# Minibinder substitutions against a DUF5678 domain-containing protein

The target is a DUF5678 domain-containing protein from Candidatus Pacearchaeota archaeon.

Target sequence: MSSQNLQLSNEISEFEEDSKWFYENVSLLRKKNFIGKFVAIKNKEVIASGVDFNMVVKEVESKGRNPAYIVIEYVYPEGTIILF

Starting binder sequence: NEEGLGGVSEEDFEEIMSTLALMMRILRERYDLTKNLTIAQVFDEKMEEFAERARKEVRSGKFKGVPPSVAAQRLFQAFEREIKEEIERRLSQ

All structures and binding outcomes described here are computed, and none has been measured.

1. Binder R30, in helix 1, rests against target F15 and hydrogen-bonds to the backbone of target A68 and I70. Does R30V leave binding better or worse than in the starting design? Prediction: Far worse. No reliable bound structure emerges, probably because valine lacks both the reach and the hydrogen-bonding groups of arginine. The starting sequence remains the working design.

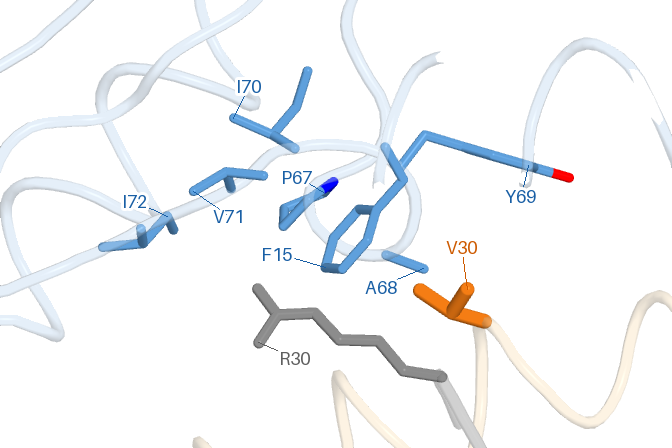
R30V near target F15, A68 and I70, with the old side chain in gray, the new one in orange and target residues in blue. These views use one predicted model apiece and draw its polar contacts as dashes; only those that persist from model to model count as bonds in the text.

2. Binder L33, in helix 1, sits against target I12 and Y69. Does the L33M variant outperform the working design at binding? Prediction: Yes, it does. M33 keeps both contacts and also reaches target L8, suggesting that a longer, flexible side chain covers this hydrophobic patch more fully. L33M joins the working design.

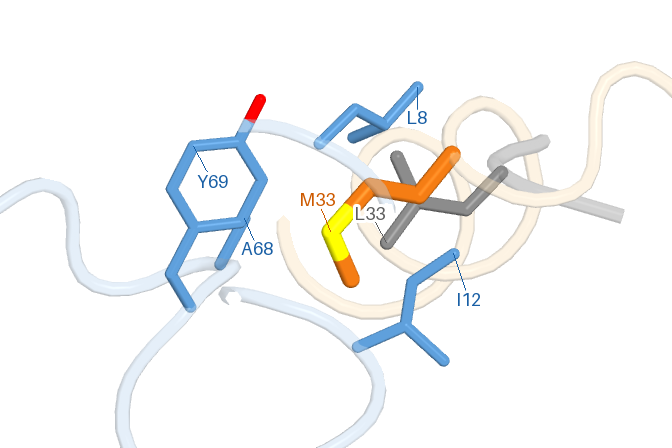
L33M beside target L8, I12 and Y69.

3. Binder S69, in helix 3, touches target F38 and hydrogen-bonds to the backbone of target F53. Does the S69I variant hold the target more tightly? Prediction: Seemingly not; its grip loosens greatly. The binder cannot be placed with confidence. Isoleucine removes the hydroxyl and puts nonpolar bulk beside the target backbone, and either change could be responsible.

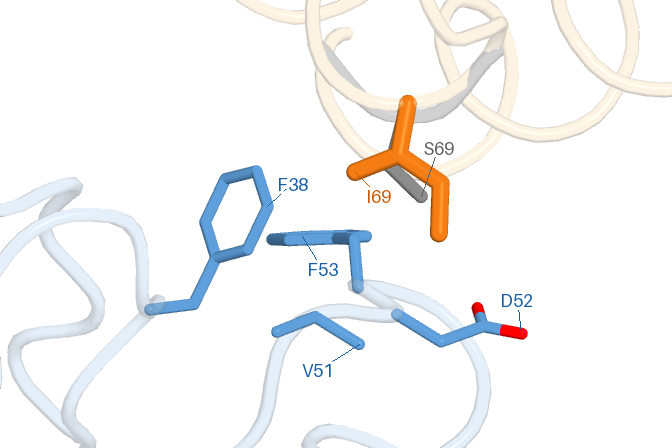
S69I overlaid on the working design's pose, near target F38 and F53.

4. In the working design, binder R30 contacts target F15 and hydrogen-bonds to the target backbone at P67, A68 and I70. What does R30L do to the strength of the complex? Prediction: It weakens it severely, leaving no dependable binding arrangement. Leucine could in principle pack against an aromatic ring, but its side chain offers backbone carbonyls no hydrogen bond, so hydrophobic contact alone seems insufficient.

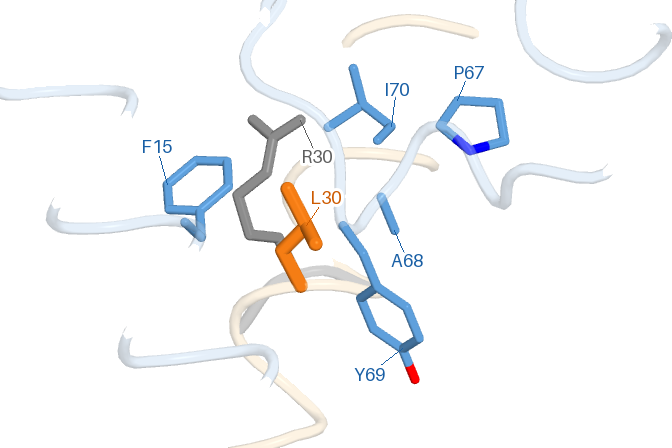
R30L overlaid on the working design's pose, near target F15, P67, A68 and I70.

5. Binder E15, in helix 1, lies near the like-charged target D52. Binder R30 engages target F15 and the nearby backbone, while binder A78, in helix 3, grazes target F84. Does a variant with E15K, R30V and A78S bind the target better or worse than the working design? Prediction: Far worse, with no trustworthy placement of the binder. R30V is damaging alone and may be explanation enough. Any benefit from a positive charge near target D52 cannot be read from this combination.

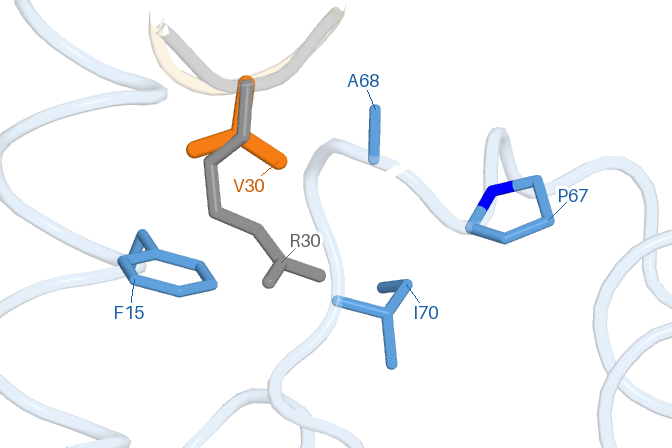
R30V overlaid on the working design's pose, near target F15, P67, A68 and I70.

6. Binder I26, in helix 1, nestles against target F53 and P67. Does the I26S variant bind better than the working design? Prediction: No, it underperforms badly, and its position on the target is uncertain. A small, polar serine probably cannot supply the hydrophobic surface that these two rings favor.

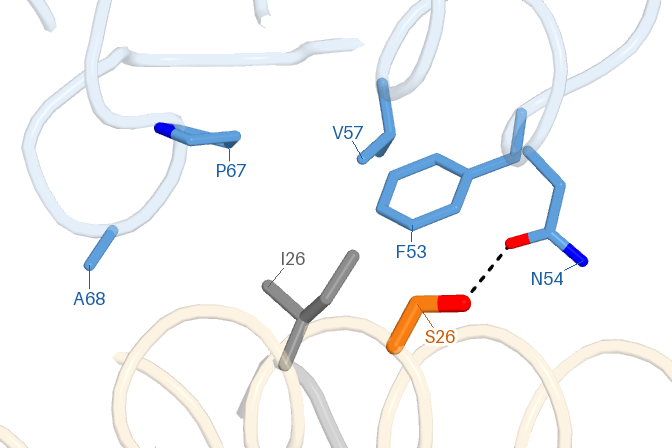
I26S near target F53, V57 and P67.

7. Binder E29, in helix 1, hydrogen-bonds to target N66 and touches target A68. In helix 3, binder A78 skims target F84 and binder R81 lies against it. Does a design with E29S, A78E and R81Y hold on more tightly? Prediction: Apparently not; its hold is much looser. S29 loses the hydrogen bond and only brushes A68, while neither E78 nor Y81 keeps a steady contact. Binder R30 also loses its bond to target P67, and binder V70 its packing against target Y74. The losses span both helices, and no single substitution can be blamed.

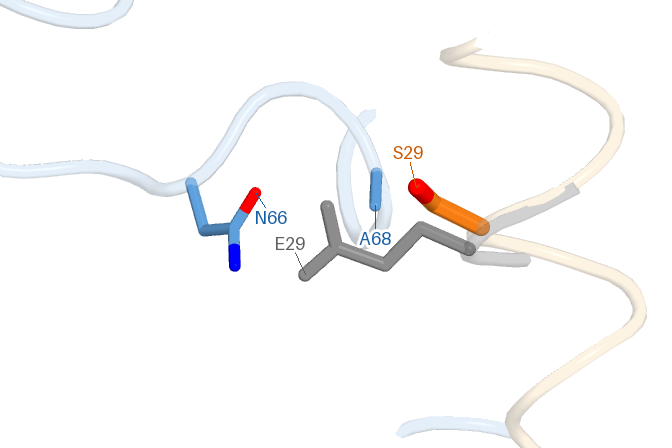
E29S beside target N66 and A68.

8. Binder T19, in helix 1, meets target F53 and hydrogen-bonds to target N54. How does T19F affect the strength of the complex? Prediction: It weakens it greatly. No convincing bound structure is found. Phenylalanine has no hydroxyl to offer N54, and its ring may be too large for the space threonine occupies.

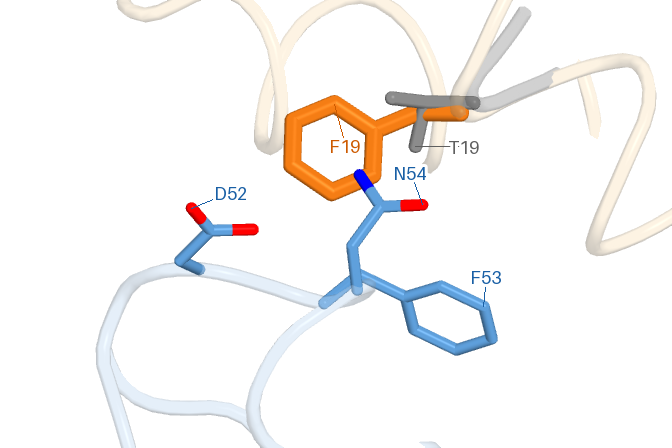
T19F overlaid on the working design's pose, near target D52, F53 and N54.

9. In helix 1, binder L22 contacts target F53, N54 and V57, and binder M23 contacts target F38 and F53. Binder S69 touches the same F38 and bonds to the F53 backbone. Is binding better or worse with L22I, M23W and S69I? Prediction: Far worse, and the binding arrangement is unresolved. S69I has this effect by itself, so the design says little about isoleucine at position 22 or tryptophan at position 23.

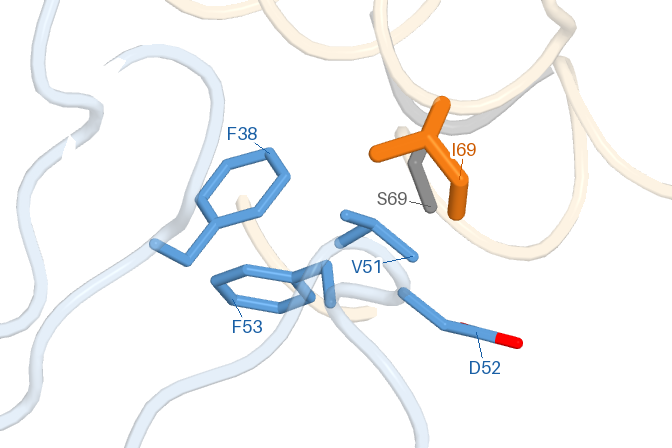
S69I overlaid on the working design's pose, near target F38, V51, D52 and F53.

10. Binder L22 and S69 both meet target F53, while binder R30 reaches target F15 and the backbone around target A68. Does combining L22Y, R30I and S69F outperform the working design? Prediction: No, it falls far short, with no credible placement on the target. Positions 30 and 69 again exchange hydrogen-bonding side chains for hydrophobic ones. That is a plausible cause, although the three effects cannot be separated.

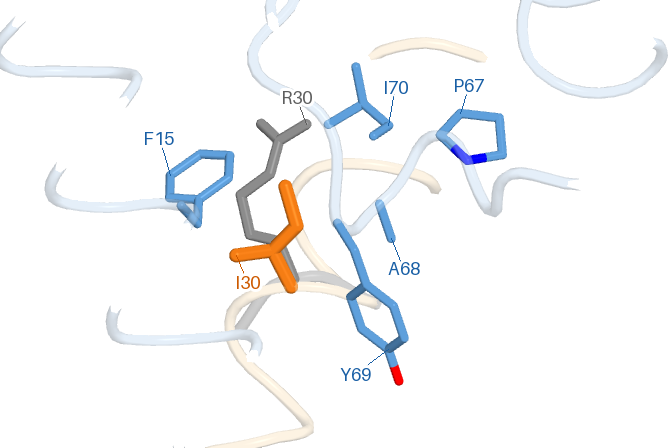
R30I overlaid on the working design's pose, near target F15, A68 and I70.

11. Binder E29 lies along a target loop, hydrogen-bonding to its N66 and touching its A68. Does the E29H variant grip the target more firmly? Prediction: Seemingly not; the grip slackens sharply. H29 still touches A68 but loses the N66 bond, and binder R30 loses its bonds to the target backbone at P67 and I70. Serine at position 29 also misses N66, suggesting that glutamate has the reach and geometry for this loop.

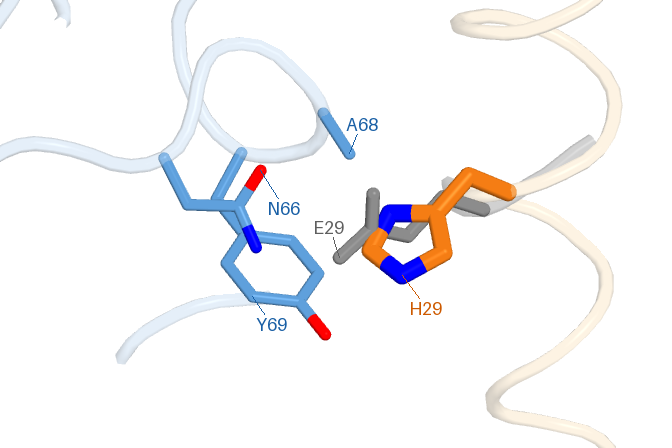
E29H near target N66, A68 and Y69.

12. Binder R30 and S69 both bond to the target backbone and touch target F15 and F38, respectively. Binder M33 covers target L8, I12 and Y69. What do R30T, M33V and S69Q do to the strength of the complex? Prediction: They weaken it greatly. T30 keeps F15 and the bond to target A68 but loses those to P67 and I70, and V33 retains only Y69. Q69 preserves serine's contacts and adds packing and a hydrogen bond with target D52. Elsewhere, binder T19 and E29 lose their hydrogen bonds, and binder L22 parts from target V57. A loosened helix 1 probably outweighs the new bond, though no substitution is isolated.

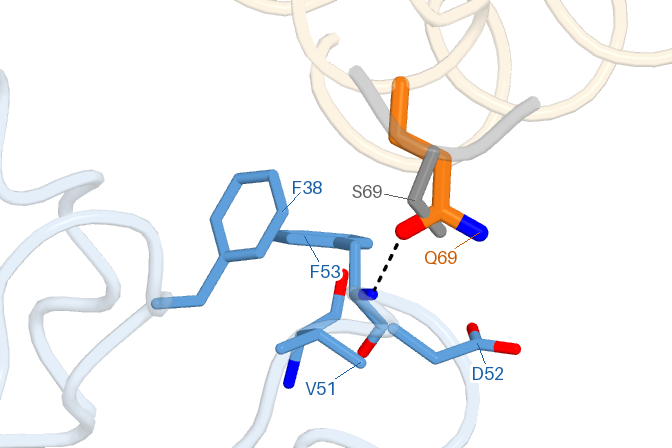
S69Q beside target F38, D52 and F53.

13. Binder L22 fits against target F53, N54 and V57. Does L22Y alone leave binding better or worse? Prediction: Far worse. The binder has no well-defined position on the target. Tyrosine's long, rigid ring and polar tip may fit poorly where a compact aliphatic side chain sits. The working design still carries only L33M.

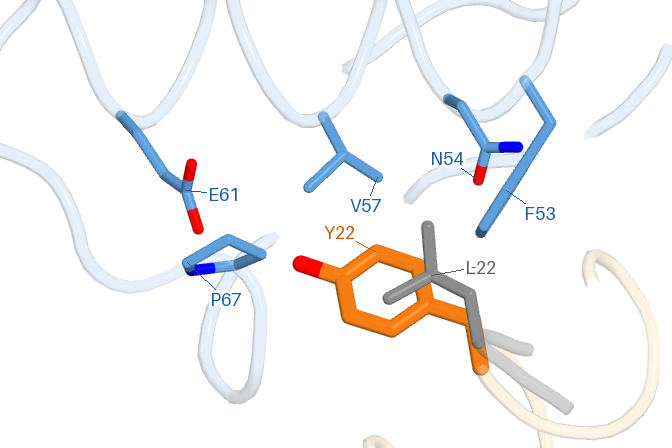
L22Y near target F53, N54, V57 and E61.

14. Binder R81, in helix 3, leans on target F84. Does the R81K variant outperform the working design at binding? Prediction: No, they perform about alike. K81 makes no lasting contact with the target, which suggests that arginine's contact with F84 contributes little. The working design keeps R81.

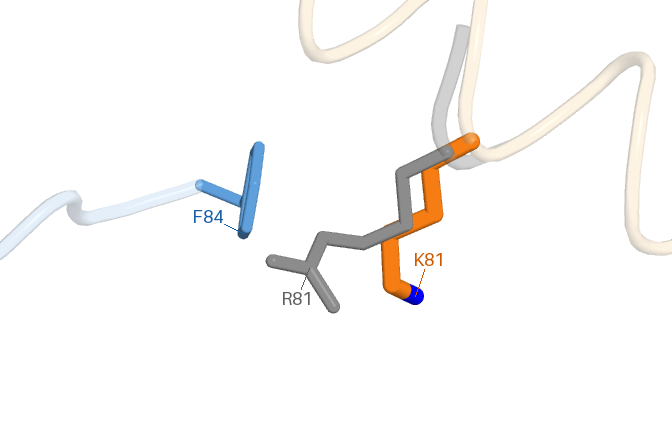
R81K near target F84.

15. Binder T34, in helix 1, has no consistent target contact. In helix 3, binder Q73 touches target F38 and Y74, and binder Q77 hydrogen-bonds to target Y76. Does a design with T34Y, Q73H and Q77K hold the target more tightly? Prediction: Seemingly yes. Y34 reaches target I12. H73 keeps the aromatic contacts and hydrogen-bonds to target E73, while K77 forms a salt bridge with that glutamate and a hydrogen bond to target Y23. Added packing and charge pairing plausibly explain the gain, but the credit belongs to the set. Binder R30 loses its bonds to target P67 and I70, so these seem dispensable here. All three substitutions enter the working design.

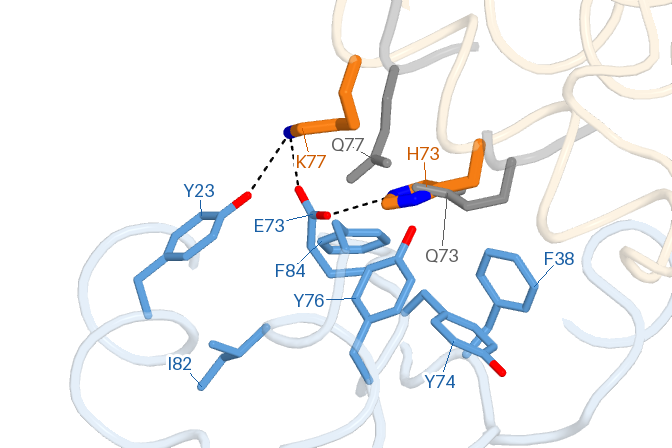
Q73H and Q77K among target Y23, F38, E73, Y74 and Y76.

16. Binder Y34 now rests on target I12. What does Y34F do to the strength of the complex? Prediction: Nothing notable. F34 makes the same contact, suggesting that the ring does the packing and the hydroxyl adds little. Y34 stays in the working design.

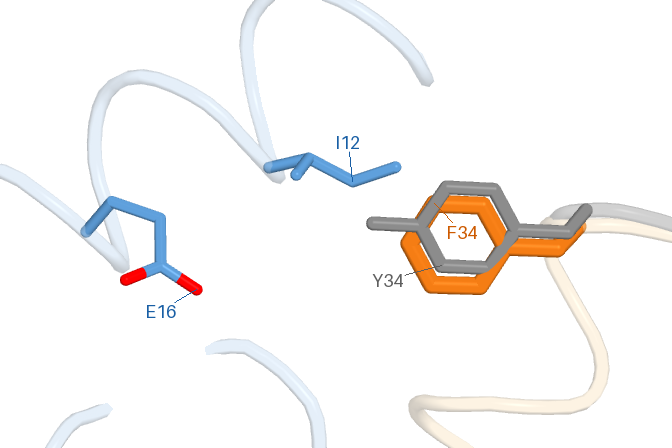
Y34F beside target I12 and E16.

17. Binder R30 now lies against target F15 and A68 and hydrogen-bonds to the A68 backbone. Compared with the working design, does the R30K variant bind the target better or worse? Prediction: Worse. K30 keeps the packing but loses the hydrogen bond, while binder I26 gains contact with A68. Positive charge alone seems insufficient, and arginine's longer, forked side chain probably reaches the backbone more readily. R30 is retained.

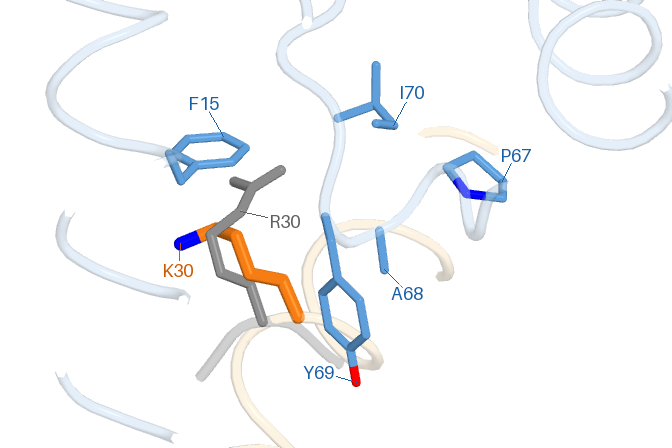
R30K near target F15, A68 and Y69.

18. Binder I26 currently touches target F53, V57 and P67. Does the I26L variant outdo the working design at binding? Prediction: Yes, it binds better. L26 keeps F53 and P67 and exchanges V57 for target A68. Binder R30 shifts its packing from A68 to target Y69, and binder R74 gains contact with target F84. Leucine is the same size as isoleucine but branches farther from the backbone, so a better match of shape is the likely reason. I26L is carried forward.

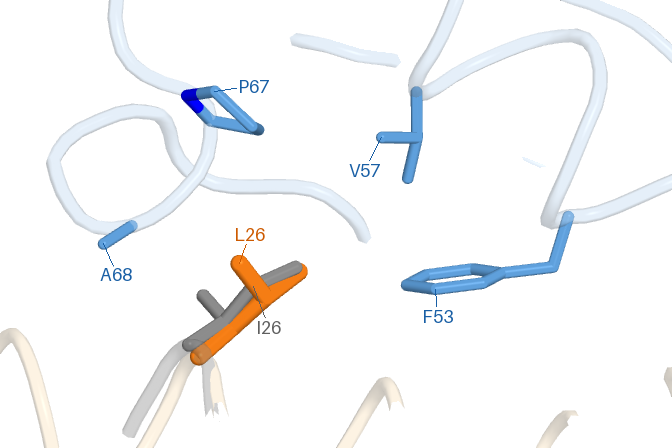
I26L among target F53, V57, P67 and A68.

19. Binder L75, in helix 3, makes no regular contact with the target. Does the L75I variant hold on more tightly? Prediction: Seemingly not; its grip stays similar. I75 likewise has no steady target partner. Binder M33 gains contact with target E11 while binder R74 loses target F84, with no evident net effect. The working design keeps L75.

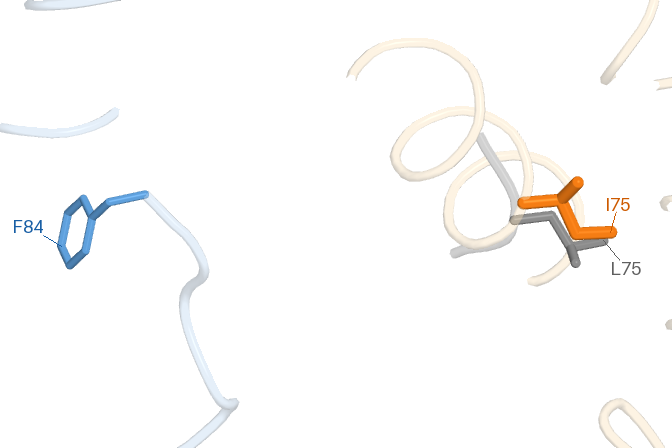
L75I shown with target F84.

The best design overall is design 18, which carries I26L, L33M, T34Y, Q73H and Q77K and is predicted to bind far better than the starting binder.

Final binder sequence: NEEGLGGVSEEDFEEIMSTLALMMRLLRERYDMYKNLTIAQVFDEKMEEFAERARKEVRSGKFKGVPPSVAAHRLFKAFEREIKEEIERRLSQ

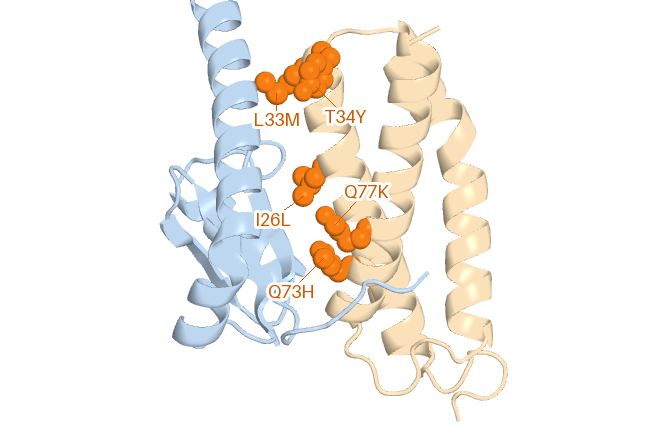
The whole final complex, with the target in pale blue, the binder in pale orange and side chains that differ from the start as orange spheres.

Against this target, the predictions favor a closely fitted hydrophobic face on binder helix 1. L22, M23 and L26 gather around target F53, with leucine preferred to isoleucine at position 26. Farther along, methionine at position 33 spans target L8, I12 and Y69, and tyrosine or phenylalanine at position 34 serves about equally against I12.

They also favor particular polar side chains around that face: binder T19 for target N54, binder E29 for target N66, and binder R30 and S69 for the target backbone at A68 and F53, respectively. On helix 3, histidine at position 73 and lysine at position 77 complement target E73 and its aromatic neighbors, although their benefit is seen only together with T34Y. Conservative substitutions at binder positions 75 and 81 matter little.

The predictions argue against aromatic bulk at binder positions 19 and 22, a small polar residue at 26, giving up glutamate's hydrogen bond at 29, and a bulky hydrophobic residue at 69. At position 30, every design that replaces arginine, even with lysine, is expected to bind less well.